Minibinder design against a TetR family regulator from Pseudonocardia oroxyli

The site on this TetR family transcriptional regulator poses a mixed chemical problem: its helices expose leucines, isoleucines and aromatic rings, bordered by arginines and acidic residues. A binder has to cover the nonpolar surface without stranding the charges. None of these designs was made or assayed, and all structures and outcomes are computed.

Target sequence: MEQVATAAGISRKSLFTYFPSKSDLIWDRLAPYVEDLRNDLSRQDGPEGLDAAVHAIVEGISRWPEQRDVFRLHTRLVLTEPALVDLVEVRSRPWRSQLADYLSTSLGAGSALPEAMAYGCWRATLRGLQRWLDTDDDAPTSHVSAELRSLLVAAARLEACDYVQA

Starting binder: PGTPAKERRIERLVREIMGDVDPDDPDDQFAYMFSLTIAADVLEEIGADDDDDDGELSPEERAAFDRLFAERLREKAQ

A model of the two together, with the target as the first chain:
Amino acid sequence: MEQVATAAGISRKSLFTYFPSKSDLIWDRLAPYVEDLRNDLSRQDGPEGLDAAVHAIVEGISRWPEQRDVFRLHTRLVLTEPALVDLVEVRSRPWRSQLADYLSTSLGAGSALPEAMAYGCWRATLRGLQRWLDTDDDAPTSHVSAELRSLLVAAARLEACDYVQA
Amino acid sequence: PGTPAKERRIERLVREIMGDVDPDDPDDQFAYMFSLTIAADVLEEIGADDDDDDGELSPEERAAFDRLFAERLREKAQ
Repeated sequence: MEQVATAAGISRKSLFTYFPSKSDLIWDRLAPYVEDLRNDLSRQDGPEGLDAAVHAIVEGISRWPEQRDVFRLHTRLVLTEPALVDLVEVRSRPWRSQLADYLSTSLGAGSALPEAMAYGCWRATLRGLQRWLDTDDDAPTSHVSAELRSLLVAAARLEACDYVQA
Repeated sequence: PGTPAKERRIERLVREIMGDVDPDDPDDQFAYMFSLTIAADVLEEIGADDDDDDGELSPEERAAFDRLFAERLREKAQ
């Protein structure tokens, strides 16, 4: 599509020139989501565990809308647009790794369980954000909290499920 | 924080400037995200950021929007 911002004096092509050679301010707006987890986990009191991790994730989410202009619009794009969905999945790896490392104390460092649960928390967070986007609520916090707590309940049920094998 | 009405207006204005945004091109998507931020800031500056108003800008508002949007984009490029 031929695009000319003629009244604004800038072509579509010129818009892209403003970013590739500088610190990407759009990327800078996405990166704090990754960094916030590290800080929030370090502030948790008491023993490391899934409850503490969920609390840290929810605390971080409770601050995001107040820290970001157009937070809802940006969240919708990163959760729905194909190019951004793939990028967010790749970019979630540091977030997931930090959480898995945190969880390895309580879930066992010698198995895939910490990594699986970290990914579960990532997916629950995304589900909470997606549910929030379907509402007019100002903040995603209650939706994300509900999804993460549902994950906790499910995990507890699976742990209590002993084999009574024939 | 934005409202759904403000968000619709912001998206419409930026789409009118950028045209189609390629869902498979991450650079396109990042330019779109940044343009949304600038558009939101400019709408606030010209006083066209009412929570419940997703209508078209008046010709005078649109001229001011286009001028300021380009100015703010150029400032960020420096």

The binder had 78 residues in three helices. Helix 2 made the most extensive contact, with helix 1 near target L73 and helix 3 near target I10 and Y18.

Variant 1. D20E+L73W changed binder D20, a loop residue with a backbone hydrogen bond to target R12, and L73, which lay against target I10, L15 and Y18. Predicted affinity rose, and both substitutions were kept. The binder shifted, leaving E20 without a steady partner and W73 against target Y18, F19 and P20. Aromatic packing may have helped, but neither substitution was tested alone.

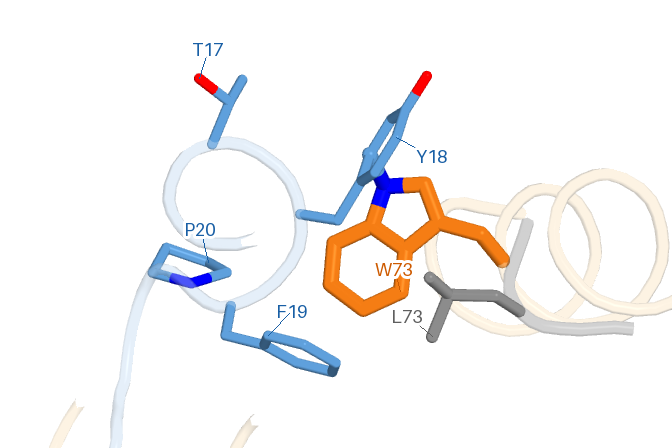
L73W near target Y18, F19 and P20, with the old binder laid onto the new pose, the old side chain gray, the new one orange and target residues blue. Each close-up shows one of several predicted models, with close polar atoms joined by dashes; the text follows the consensus of the predictions, so the two can differ.

Variant 2. P26V+D41E altered binder helix 2, where P26 touched target A83 and D41 now hydrogen-bonded to target Q67. The pair was computed to be favorable and was carried forward. V26 kept the A83 contact, while E41 only grazed target R68. A further shift restored hydrogen bonds lost in variant 1, from binder M18 to target R12 and binder T37 to target H74, possibly explaining the gain.

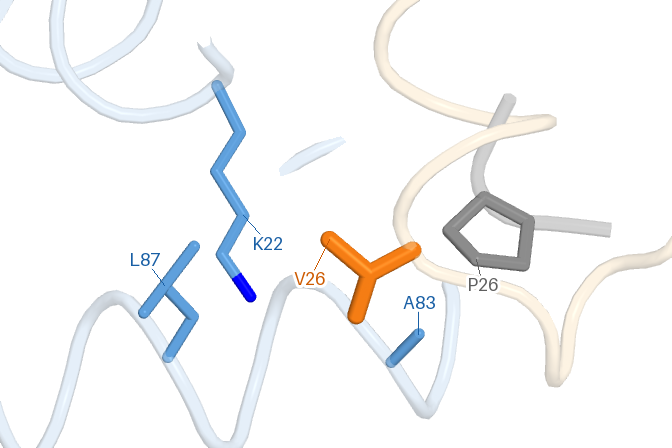
P26V beside target K22, A83 and L87.

Variant 3. In S35L+E41Y, both old helix 2 residues were marginal, S35 brushing target L15 and E41 target R68. The variant was predicted to bind far more weakly than the best design so far. L35 added little contact, Y41 met target Q67, and binder D66 and A70 left target A7 and I10. The added bulk may have unseated helix 3.

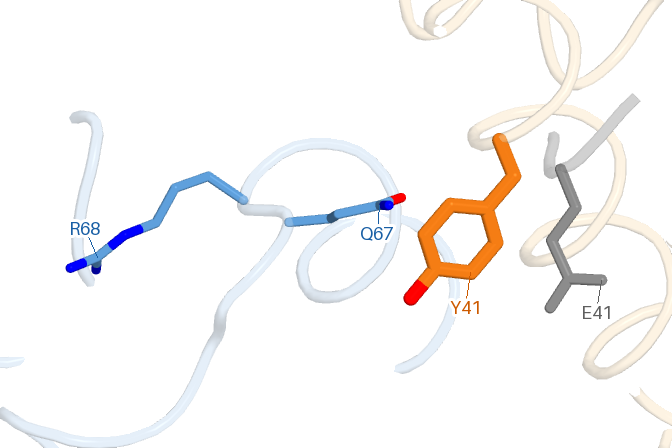
E41Y with target Q67 and R68.

Variant 4. T37D+A40K put charges in helix 2 at T37, hydrogen-bonded to target H74, and A40, just reaching target V70. The predicted effect was strongly negative. D37 kept the hydrogen bond and K40 met target D69 and V70, but binder E7 lost its salt bridge to target R72. Partly burying new charges may have been costly.

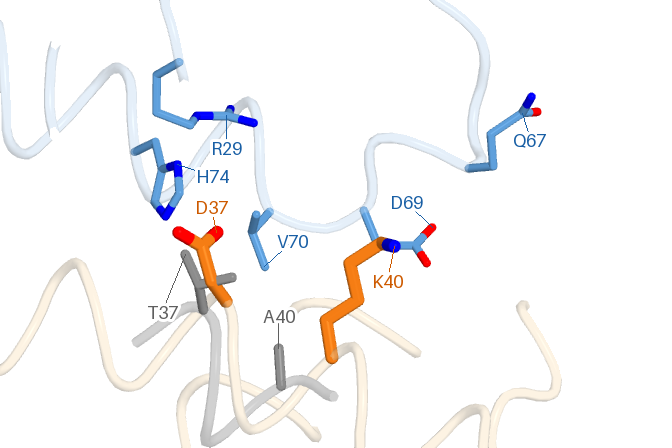
T37D+A40K among target D69, V70 and H74.

Variant 5. D28S+A70N replaced helix 2 residue D28, resting on target F16, and helix 3 residue A70, on target I10. Predicted affinity hardly moved, so neither was kept. Both contacts survived a shift in pose, suggesting some tolerance at these positions.

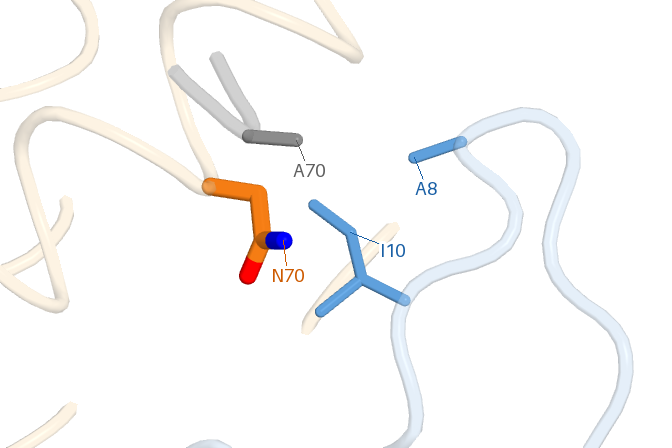
A70N next to target A8 and I10.

Variant 6. A40L+R74E changed two lightly engaged binder residues, A40 near target V70 and R74, in helix 3, near target G9 and I10. The result was far inferior by the score. L40 packed against V70, E74 had no lasting contact, and binder M18 and E20 lost backbone hydrogen bonds to target R12. Together with variant 4, this hinted that position 40 has little room.

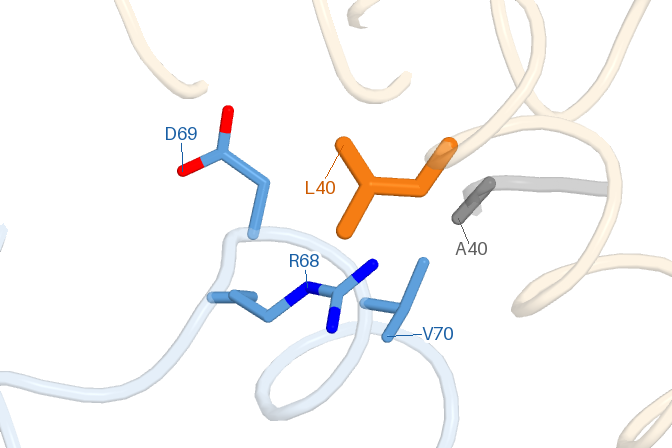
A40L with target R68, D69 and V70.

Variant 7. E11D+P23S shortened helix 1 residue E11, which touched target L73 and paired with target R76, and replaced loop residue P23, hydrogen-bonded through its backbone to target A83. The predicted effect was neutral, and neither was adopted. D11 lost the salt bridge, while S23 kept the backbone bond and added a hydrogen bond to target E81. Loss and gain may have cancelled.

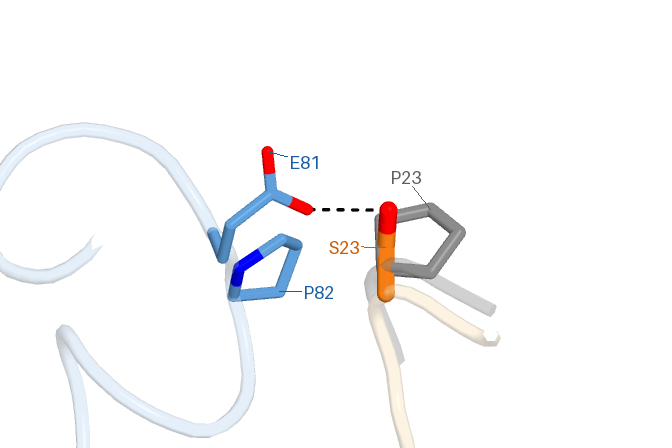
P23S beside target E81 and P82.

Variant 8. E44Y+A70V removed helix 2 residue E44, salt-bridged to target R68 though close to acidic D69, and enlarged binder A70, on target I10. Predicted affinity fell. Y44 found no stable partner, and in the shifted pose V70 merely brushed target E2. Giving up both contacts probably outweighed any relief of charge repulsion.

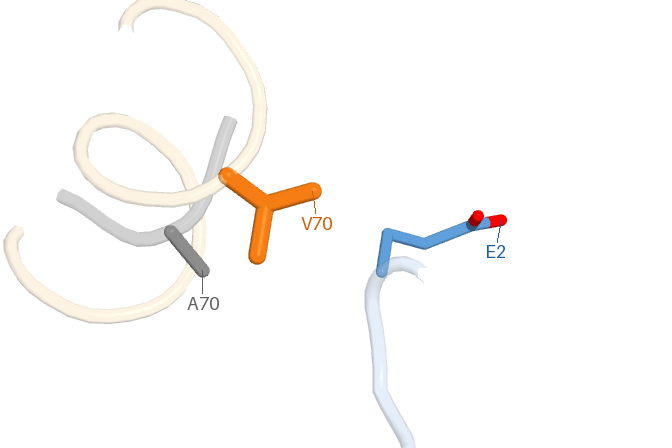
A70V near target E2, with the old binder laid onto the new pose.

Variant 9. E11W+L36M changed two binder residues that touched target L73, with E11 also paired to target R76. This was computed to be unfavorable. W11 moved onto target L77, and M36 touched target L73 and H74. The new packing apparently did not repay a shift that broke backbone hydrogen bonds to target R12.

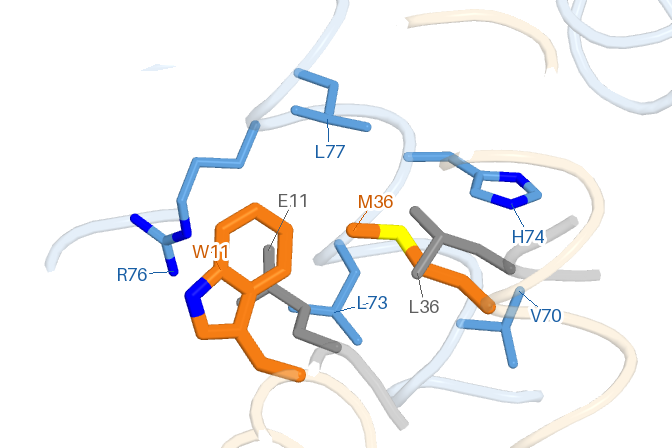
L36M+E11W around target L73, H74, R76 and L77.

Variant 10. P23V+Y32H replaced binder P23, backbone-bonded to target A83, and helix 2 residue Y32, against target L77. The variant was predicted to bind more weakly. H32 stayed on L77, but V23 lost the hydrogen bond. Branched valine may have distorted a loop that accepted serine, or histidine may have covered the leucine less well.

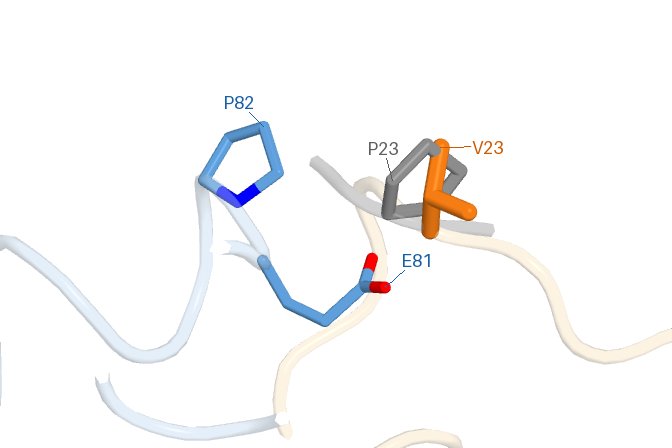
P23V with target E81 and P82.

Variant 11. D28E+D66A altered binder D28, on target F16, and helix 3 residue D66, on target A7. It was level by the score and was set aside. E28 stayed on F16, A66 barely reached A7, and binder F65 picked up target V4. Neither aspartate seemed essential.

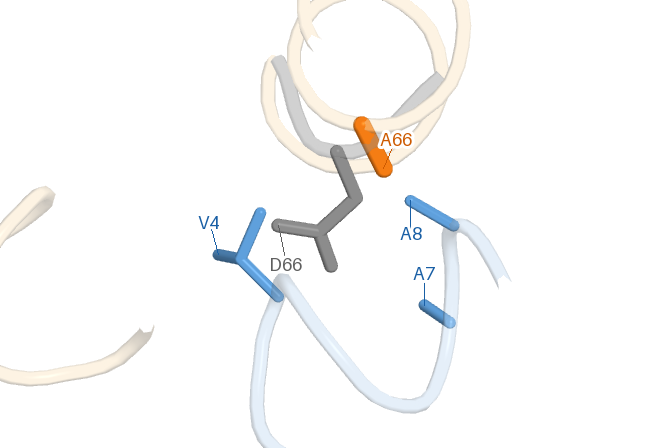
D66A near target V4, A7 and A8.

Variant 12. E11N+M33E changed binder E11, the partner of target R76, and helix 2 residue M33, nestled among target I26, H74 and V78 with a backbone hydrogen bond to H74. Predicted affinity fell steeply. No reliable binding pose emerged, so contacts could not be assigned. A carboxylate in that largely nonpolar pocket was a plausible cause.

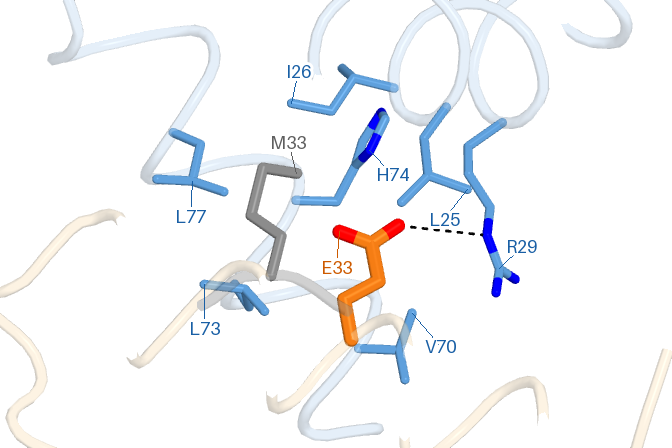
M33E with target I26, H74 and L77.

Variant 13. E20Y+V21I changed neighbors in the binder loop, where E20 had a backbone hydrogen bond to target R12 and V21 grazed target F16. The pair was computed to be highly unfavorable. The binder took a different pose, with neither residue in steady contact. The contacts did not reveal why.

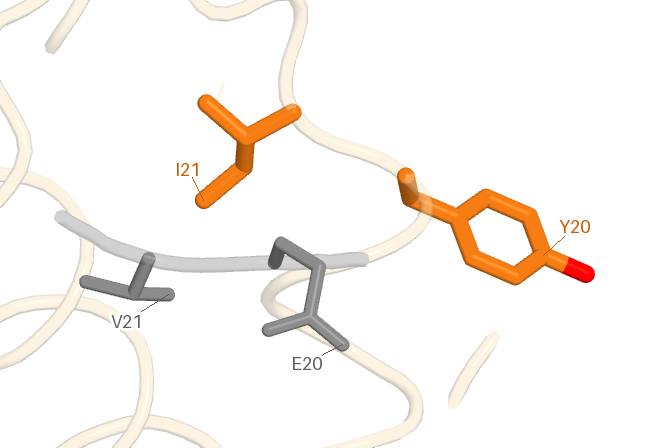
E20Y+V21I, with the old binder laid onto the new pose.

Variant 14. M33P+W73L replaced binder M33, in its pocket by target H74, and W73, by then against target I10, S14, L15 and Y18. The predicted effect was severely negative, and the pose could not be trusted. Proline lacks a backbone NH and could have bent helix 2, though its effect was not isolated.

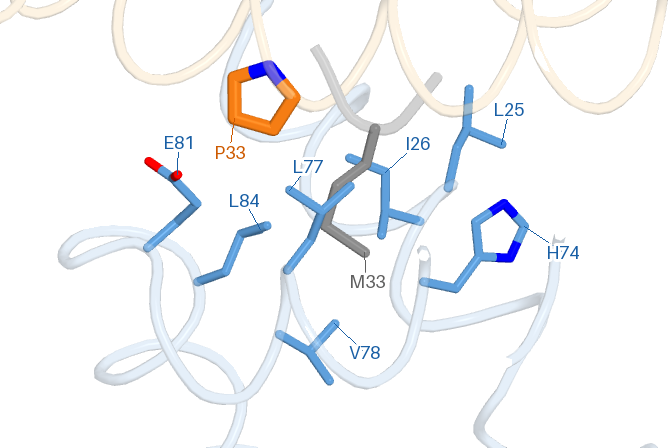
M33P among target I26, H74, V78 and L84.

Variant 15. E7M+E11V removed two helix 1 glutamates, which flanked target L73 and formed salt bridges to target R72 and R76, respectively. Predicted affinity dropped sharply, with no dependable pose. Nonpolar side chains cannot pair with arginine, so helix 1 may have lost its electrostatic anchoring.

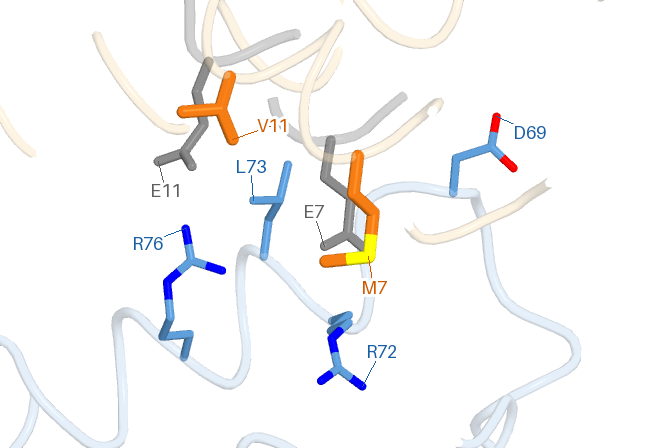
E7M+E11V with target R72, L73 and R76, the variant laid onto the earlier design's pose.

Variant 16. M33A+F34Y trimmed binder M33, lodged among target I26, H74 and V78, and added a hydroxyl to F34, on target F19 and P20. The variant was much inferior by the score. A33 kept the backbone hydrogen bond but lost the packing, and Y34 retained only F19. The emptied pocket likely contributed.

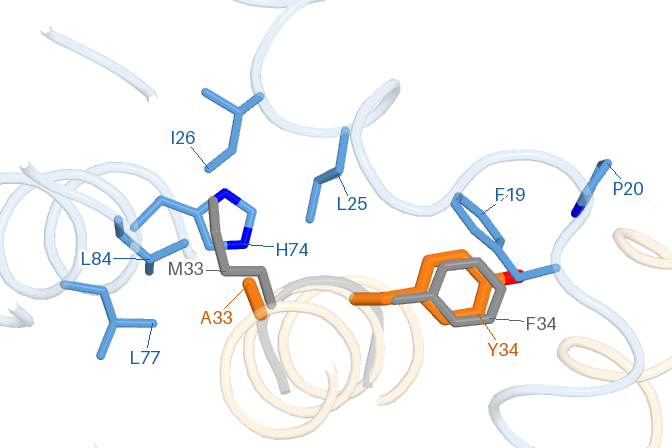
M33A+F34Y near target F19, I26 and H74.

Variant 17. F30M+W73L replaced helix 2 residue F30, surrounded by target F19, K22, L25, I26, L84 and L87, and returned binder W73, on target I10, S14, L15 and Y18, to leucine. The variant was predicted to bind more tightly and became the best design so far. M30 met target F19, D24, L25 and I26, while L73 held target L15 and Y18. Flexible methionine may have fitted more easily, though contacts alone did not explain the gain. The shared W73L also pointed to proline as the problem in variant 14.

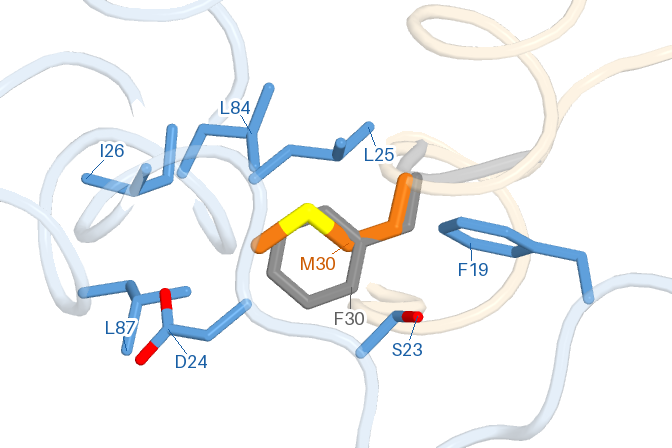
F30M among target F19, D24, L25 and I26.

Variant 18. L36M+T37V changed binder L36, against target V70 and L73, and T37, hydrogen-bonded to target H74. It was computed to be very unfavorable. M36 touched target L73 and L77, and V37 met target V70. Valine matches threonine's shape without its hydroxyl, so the lost hydrogen bond was a likely cost.

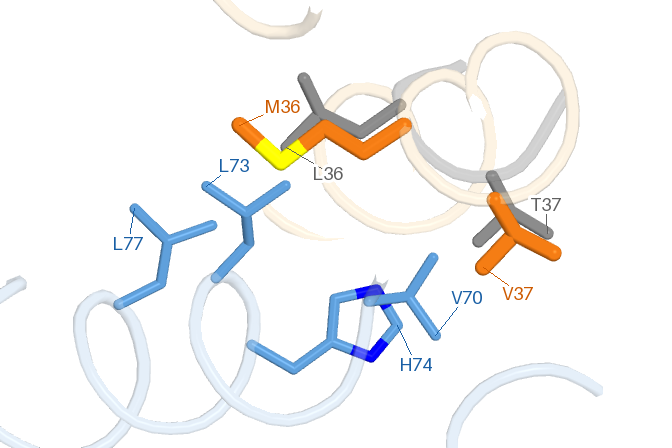
L36M+T37V with target V70, L73, H74 and L77.

Variant 17 was the best overall. It differed from the start by D20E+P26V+F30M+D41E and was far superior by the score, with a confidently predicted interface.

Final binder: PGTPAKERRIERLVREIMGEVDPDDVDDQMAYMFSLTIAAEVLEEIGADDDDDDGELSPEERAAFDRLFAERLREKAQ

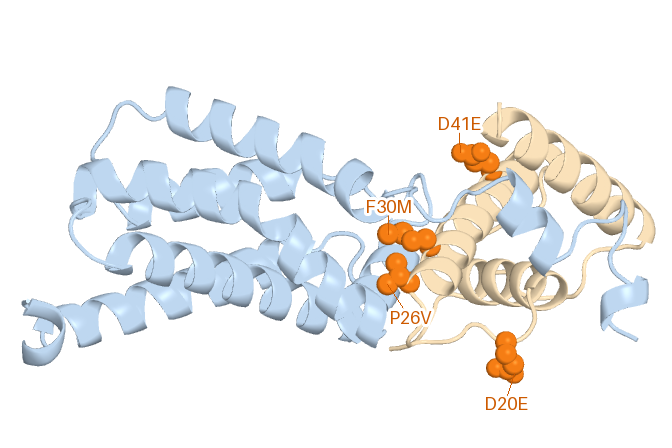
The final complex, with the target pale blue, the binder pale orange and side chains that differ from the start as orange spheres.

Because substitutions came in pairs, preferences at single positions are inferences. The predictions favor a nonpolar core on binder helix 2: methionine at 33 among target I26, H74, V78 and L84, methionine at 30 near target L25 and I26, phenylalanine at 34 on target F19, and leucine at 36 on target V70 and L73. Binder 37 suits a neutral hydroxyl for target H74, and binder 73 needs no more than leucine to cover target L15 and Y18.

At the rim, they favor acidic residues at binder 7 and 11, near target R72 and R76, and a loop whose backbone reaches target R12 and A83. They argue against charging, shortening or kinking position 33, enlarging position 40, making both helix 1 glutamates nonpolar, and placing tyrosine at binder 20, 41 or 44.